Designing a minibinder against a formyltransferase family protein from Betaproteobacteria bacterium

Target sequence: MNKNGKSVLFLGKARDGHVDRAVEYCRCYFDAVQVFLGDWGDSRPAALDDARPDLIISYLSRWIVAPPLLSRAKLAINFHPGPPEYPGYGCNNFAVYEGADQFGTTCHHMAPQIDTGPIIAVARFPLLPGDTGGTLLLRTYDYQLVLFYDVVGRLIRGEDLPSAPDRWGRKPFTRRQFEALGQITPDMSAAEVARRRMAMDVSALRRGN

Starting binder: MTPKEVVDFLIQQYDTNPDIPLKEVLAVLKEFAKKMSRAEKIEAKRLLQEKIDAGDTSESTKGMFEHVKEVIKNL

Folding the sequences together gives this model.
Amino acid sequence: MNKNGKSVLFLGKARDGHVDRAVEYCRCYFDAVQVFLGDWGDSRPAALDDARPDLIISYLSRWIVAPPLLSRAKLAINFHPGPPEYPGYGCNNFAVYEGADQFGTTCHHMAPQIDTGPIIAVARFPLLPGDTGGTLLLRTYDYQLVLFYDVVGRLIRGEDLPSAPDRWGRKPFTRRQFEALGQITPDMSAAEVARRRMAMDVSALRRGN
Amino acid sequence: MTPKEVVDFLIQQYDTNPDIPLKEVLAVLKEFAKKMSRAEKIEAKRLLQEKIDAGDTSESTKGMFEHVKEVIKNL
């Protein structure tokens, strides 16, 4: 079988079953795949200083993809575990807190500003009764792998990537905003406390520890 | 990239992902600093101090800025 000749730089989260499947997919169909999987705090791979891949795939990357690296690639795409309405950190937590009807995952071109690049494709799905921040994110990861297969499959076949009409719906949530969401104070109603606790409950994600 | 663009980029990266460790920010800064003149390094430090003084970021982000300024000083 003749594999696709484009070189791939894959950056992702270590010890994650979805990421492992995405890497395996790339290795099956591209001739040259360089893979860096890590946890937060792992040393930045020195190879990133000089890398000039045809394609960068950022799939829950634990390292920053900075403009110099972006400029050396022919194409750079990211898989964001949230829909365009929820860019940035804690997107799942904020969606639960706000009582969103739907959530999703977004594949987009990478740009210097986080979660601001042109949107390629979006997968959308409803929230379920009783969703917490953790249950929502866990389900999002499943949809993200399917979206990955669809988008990257197009690249493997030599097809053009789609251009979704979707636009990023707000500025990325910040560290300060996330910290504020986690606060519980004595003057809050029981309903407000419950909303924040459901939003911030990520216990479903702790199974892998 | 201009000093302002570098500063804005680093702030956004750290501020919008609280799990990013200082070590990674500093590693990326080293890549930028390879191309900066002394004047550009001085301007970057000034801009970082301006962001700290504005008070619109978390305490951990302000702490990150102080470490970045110190690394730039030593480059």

Every structure and every effect on binding described here is a computed estimate, not a measurement.

1. What is the expected affinity change for Y14->Q in the binder's first helix? A large decrease. Y14 rests against the target's R175 and hydrogen-bonds to it through the backbone, whereas glutamine only grazes it. The binder's N17 also loses its backbone bond to that arginine. An aromatic ring offers arginine a broad face to lie on, which a flexible amide probably cannot replace. The starting binder remains the working design.

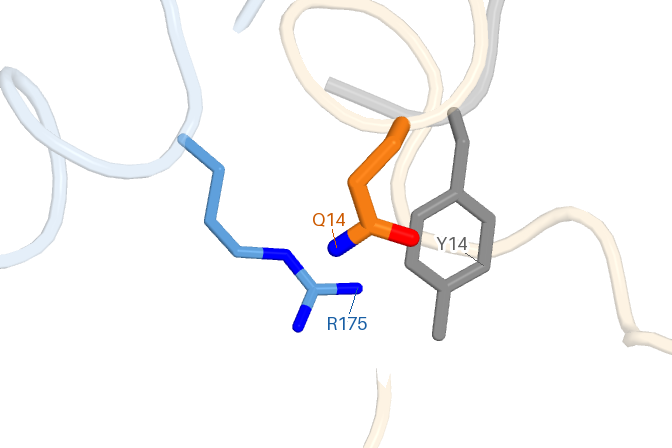
Y14->Q beside the target's R175, with the old side chain gray, the new one orange and target residues blue. Dashes in these pictures mark polar contacts in a single prediction; a bond that most other predictions lack is treated as absent in the text.

2. Is any binding penalty predicted from K23->A in the second helix? None, and no bonus either. K23 touches and hydrogen-bonds to the target's S43, while alanine makes no lasting contact. Elsewhere, the binder's D19 gains hydrogen bonds to the target's W40 and Y89. The lysine's bond appears either dispensable or easily compensated, and the mutation is not kept.

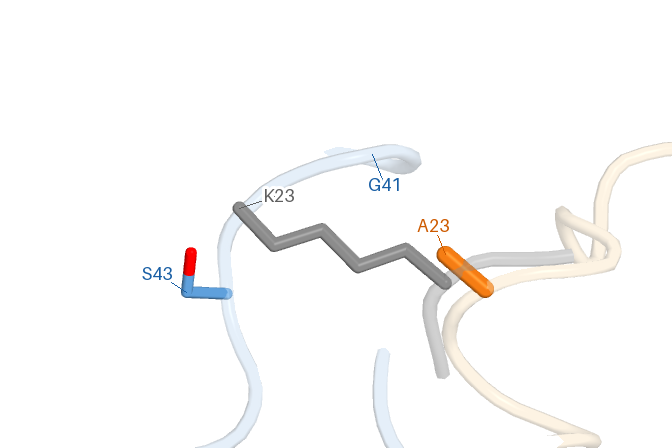
K23->A with the target's G41 and S43.

3. Is the A44->V variant, altered in the binder's third helix, predicted to bind less well than the working design? No; it is predicted to bind better. Neither residue stays in contact with the target. The binder's D19 gains hydrogen bonds to the target's W40 and Y89, but it does so with K23->A too, without benefit, so the contacts leave the gain unexplained. Valine may help the binder's own helices fit together. This variant becomes the working design.

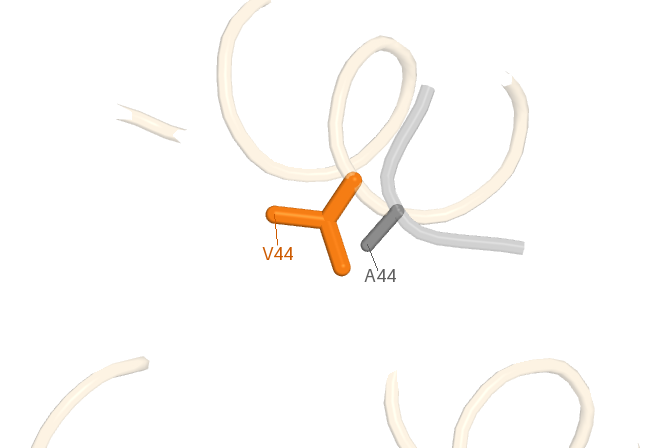
A44->V, with no target residue near enough to draw.

4. What affinity change is expected with A27->S in the second helix? None to speak of. Alanine and serine both sit against the target's R44, and the added hydroxyl finds no new partner on the target. Either small side chain seems to serve, and the working design keeps alanine.

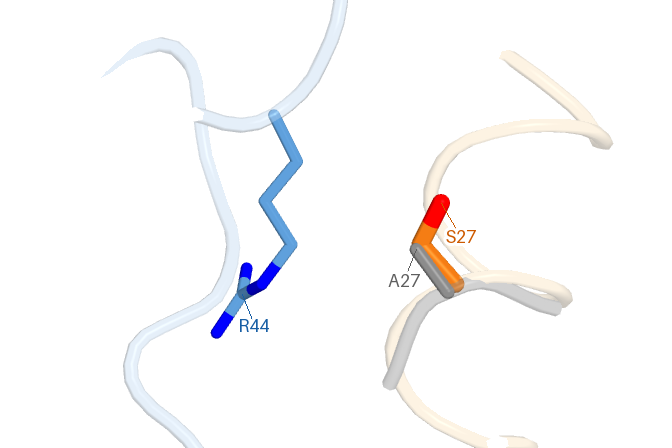
A27->S next to the target's R44.

5. Do D15->L in the first helix and E24->F in the second carry a predicted penalty? Yes, a large one, and the variant cannot be placed reliably on the target. In the working design, D15 makes a backbone-to-backbone hydrogen bond with the target's R175. The binder's E24 forms a salt bridge with the target's R44, lies against its W63 and I64, and hydrogen-bonds to the I64 backbone. Phenylalanine can supply neither polar interaction, a plausible cause, though D15->L may share the blame. Both are dropped.

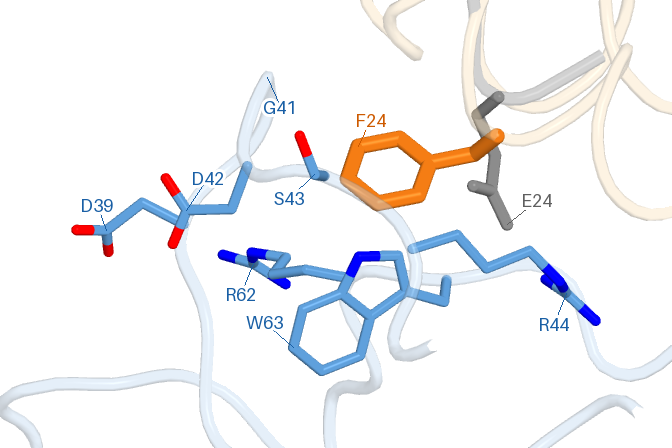
E24->F laid onto the earlier design's pose, near the target's R44, R62 and W63.

6. Is weaker binding expected from D19->T, in the loop after the first helix, together with E24->R? Yes, it is expected to be much weaker, again with no trustworthy binding position. Threonine replaces an aspartate that hydrogen-bonds to the target's W40 and Y89. Arginine puts a positive charge where glutamate pairs with the target's R44, so repulsion is a reasonable suspicion, but the effects of the two mutations cannot be separated. Neither is kept.

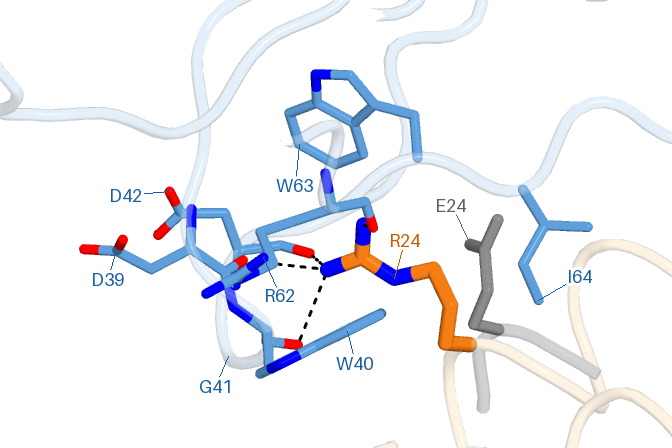
E24->R among target residues including W40, R62, W63 and I64.

7. What is the expected affinity change for I20->F in that same loop? A large decrease. I20 nestles against the target's W40 and I64. Phenylalanine keeps I64 and adds a backbone hydrogen bond to the target's R175, but loses W40. Nearby, the binder's N17 leaves the target's W40 and Y89, while its D19 gains a salt bridge to the target's R62. The ring may be too bulky for the site, reshaping the loop at a cost the new bonds do not repay. Isoleucine stays.

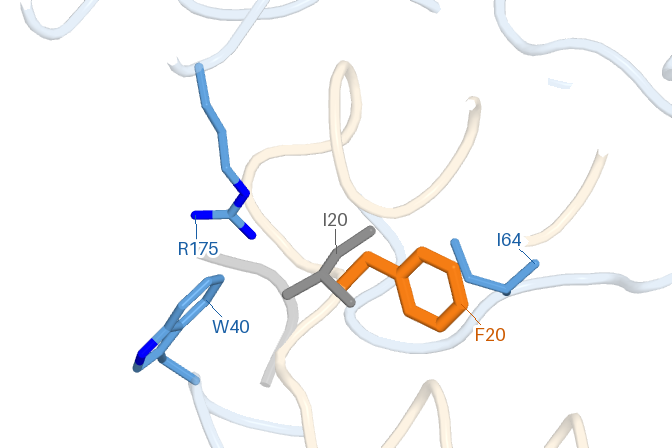
I20->F with the target's W40, I64 and R175.

8. Is there a modelled binding penalty from P18->E in the loop plus V25->F in the second helix? None, and no bonus either. P18 touches the target's Y89, R175 and F178, with a backbone hydrogen bond to R175. Of these, glutamate retains only Y89, but it bonds to the target's G90 backbone. V25 has no steady contact, and phenylalanine just brushes the target's I64. Gains and losses may cancel, and the working design is unchanged.

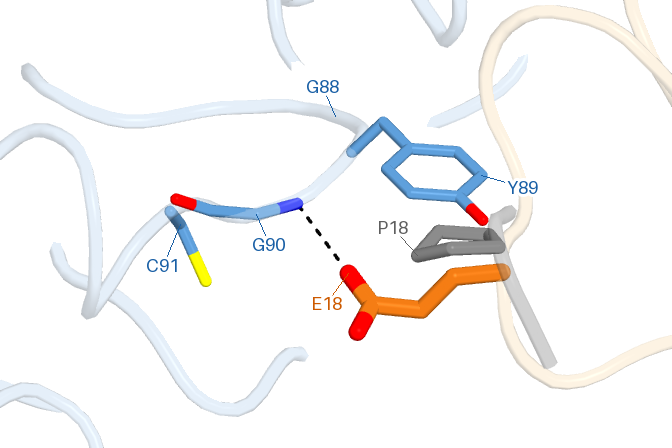
P18->E, with the old binder laid onto the new pose, beside the target's G88, Y89, G90 and C91.

9. Would the loop variant N17->F be expected to bind less well than the working design? Yes, far weaker binding is predicted. N17 lies against the target's W40 and Y89, while phenylalanine touches Y89 and I114 instead. The binder's Y14 loses its backbone bond to the target's R175, and its T16 parts from the target's P172. Hydrophobic bulk here seems to disturb the neighboring contacts, so asparagine is retained.

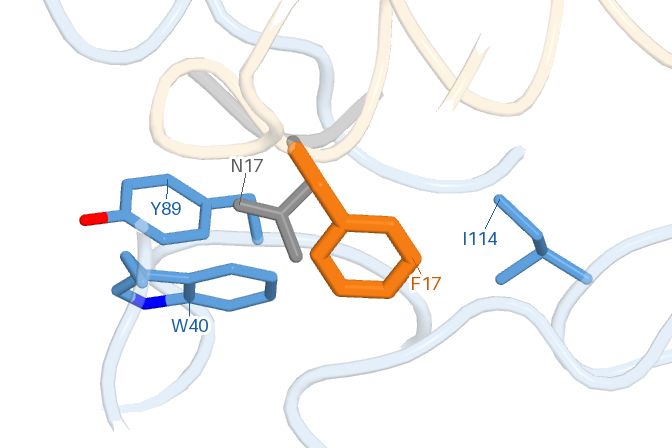
N17->F with the target's W40, Y89 and I114.

10. What affinity change is expected from Q12->D in the first helix combined with D19->N in the loop? An increase. Like glutamine, D12 touches the target's I114 and hydrogen-bonds to its backbone. N19 gives up aspartate's bonds to the target's W40 and Y89, instead meeting the target's L60 and bonding through its backbone to R62. The binder's I20 now reaches that arginine too, and its T16 gains a backbone bond with the target's Y89. The loop may be better seated, but neither mutation can be credited alone. Both enter the working design.

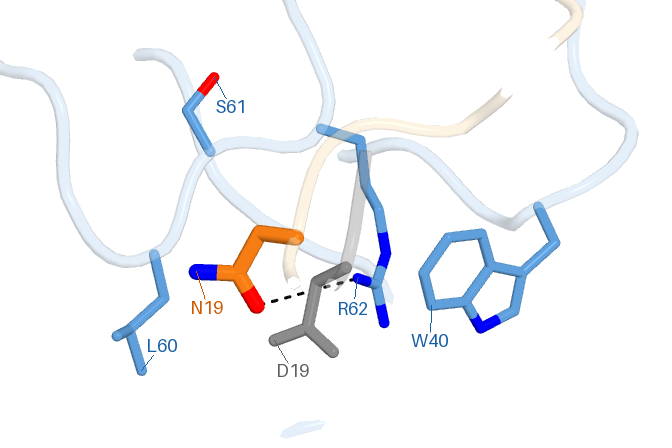
D19->N, with the old binder laid onto the new pose, near the target's W40, L60, S61 and R62.

11. Any predicted penalty from I20->Q in the loop? Yes, a penalty. Isoleucine now rests on the target's R62 and I64. Glutamine keeps I64 and hydrogen-bonds to the target's S61 backbone, but loses R62, and the binder's S60 loses its bond to the target's R175. Taken with I20->F, this suggests that the site prefers a compact hydrophobic side chain to either a ring or a polar group. The mutation is discarded.

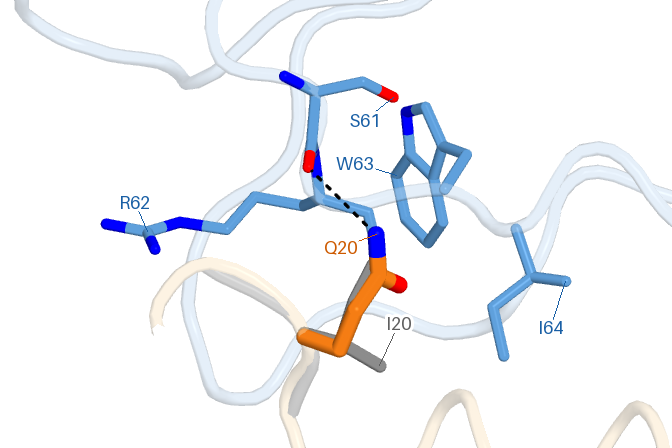
I20->Q with the target's S61, R62, W63 and I64.

12. Is weaker binding predicted with E24->A and A27->L, both in the second helix? Yes, it is predicted to be much weaker. A24 only skims the target's R62 and I64, forfeiting the salt bridge to its R44 and the hydrogen bond to the I64 backbone. L27 adds the target's S43 to its contact with R44, but the binder's V28 loses touch with that arginine. The missing glutamate is a likely cause, although crowding by leucine may contribute. Neither mutation is carried forward.

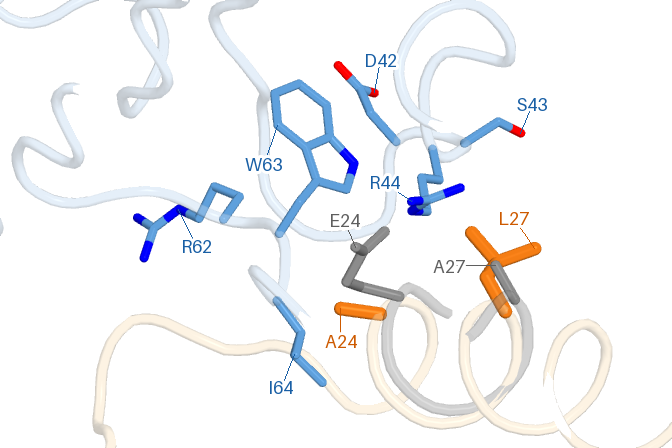
E24->A and A27->L near the target's S43, R44, R62 and I64.

13. What is the expected affinity change for F65->L in the binder's fourth helix? An increase. Neither side chain has a steady contact with the target, yet the binder's D15 gains contact with the target's T174, and its F32 with the target's A66. The effect is presumably indirect, with the smaller leucine perhaps letting the helices settle into a better fit. L65 joins the working design.

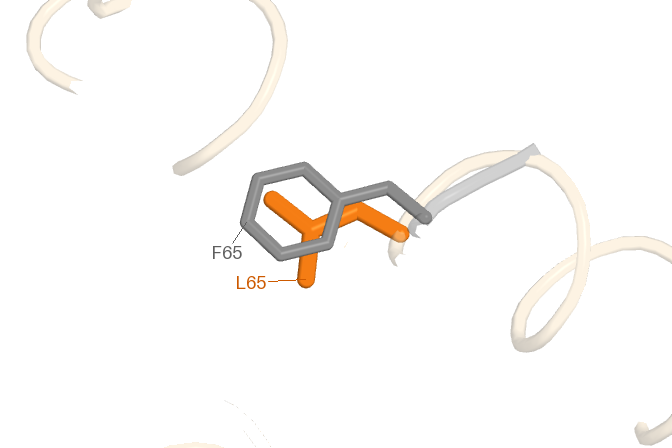
F65->L, with no target residue within drawing range.

14. Is a binding penalty predicted for E31->P in the second helix? Yes, there is one. E31 sits against the target's D49, an unfavorable meeting of negative charges, and proline removes that charge while hardly reaching D49. However, the binder's D12 loses its contact with the target's Q113 and its bond to the I114 backbone, even as the loop gains bonds to the target's R175. Proline lacks the backbone NH that a helix needs, and distortion probably outweighs the relief. Glutamate stays.

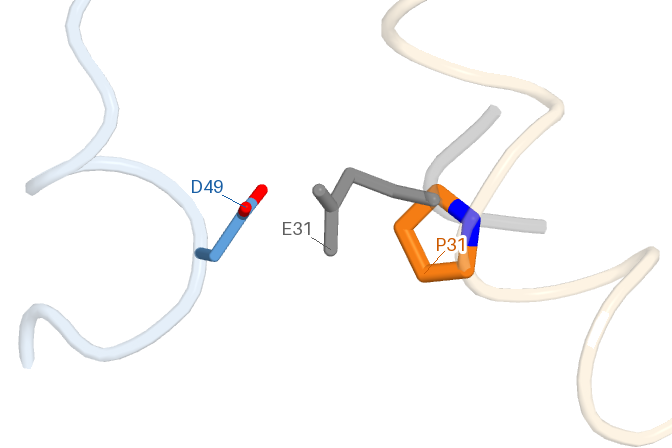
E31->P beside the target's D49.

15. Would the loop variant N19->Y be expected to bind less well than the working design? No, comparable binding is predicted. Tyrosine preserves the contact with the target's L60 and the backbone bond to its R62. It also reaches the target's K13 and P81 and hydrogen-bonds to its Y141, while the binder's F32 loses the target's P68. The extra reach brings no net gain, perhaps because the contacts both residues share matter more. Asparagine is kept.

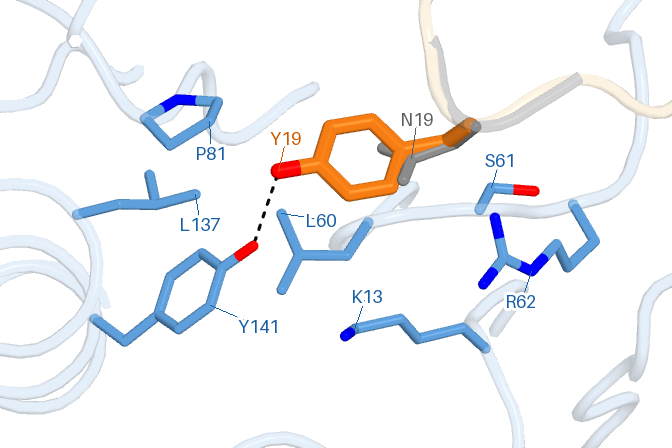
N19->Y among target residues including K13, L60, R62, P81 and Y141.

16. How is affinity expected to change with V28->L in the second helix? It decreases. Valine touches the target's R44 and I64, and leucine adds A66. Meanwhile the binder's F32 loses A66, and its F9 and D12 lose the target's P112 and Q113, respectively. The longer side chain may wedge its neighbors away from the surface. The working design retains valine.

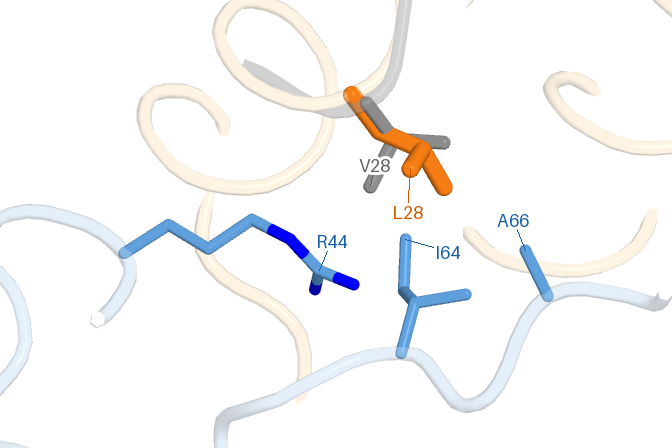
V28->L with the target's R44, I64 and A66.

The best design overall is the variant from trial 13, carrying Q12->D, D19->N, A44->V and F65->L. Its interface is modelled with confidence, and it is predicted to bind far better than the starting binder.

Final binder: MTPKEVVDFLIDQYDTNPNIPLKEVLAVLKEFAKKMSRAEKIEVKRLLQEKIDAGDTSESTKGMLEHVKEVIKNL

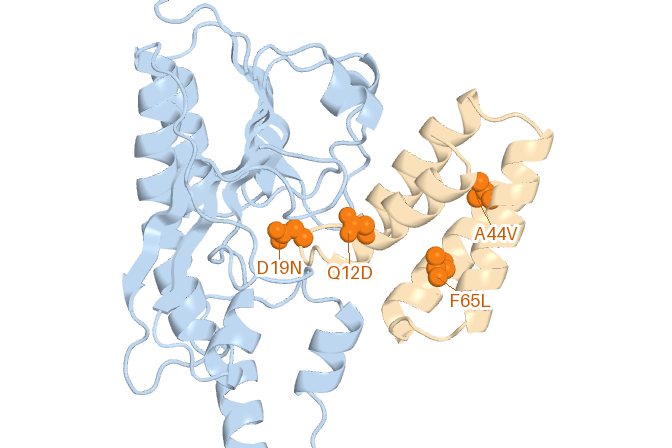
The whole final complex, with the target pale blue, the binder pale orange and side chains that differ from the start as orange spheres.

What does this target want from a binder? The predictions favor an aromatic side chain at binder position 14 against the target's R175, supported by backbone hydrogen bonds from positions 14 to 16 to the target's R175 and Y89. Around the target's I64, they favor compact hydrophobic residues, isoleucine at 20 and valine at 28. The binder's F9 and F32 extend this patch toward the target's A66, P67 and P68, though neither is tested by mutation.

Glutamate at binder position 24, pairing with the target's R44 and the backbone of its I64, looks worth preserving: every replacement is predicted to bind far worse, although each comes with a second mutation. D12 and N19 are favored as a pair, bonding to the target's I114 and R62. There appears to be latitude for alanine at 23, serine at 27 and tyrosine at 19.

The predictions argue against phenylalanine at binder positions 17 and 20, glutamine at 14 and 20, leucine at 28 and proline at 31. An added contact is no guarantee of a gain, and positions away from the interface deserve attention too: valine at 44 and leucine at 65 each improve predicted binding without any steady contact with the target.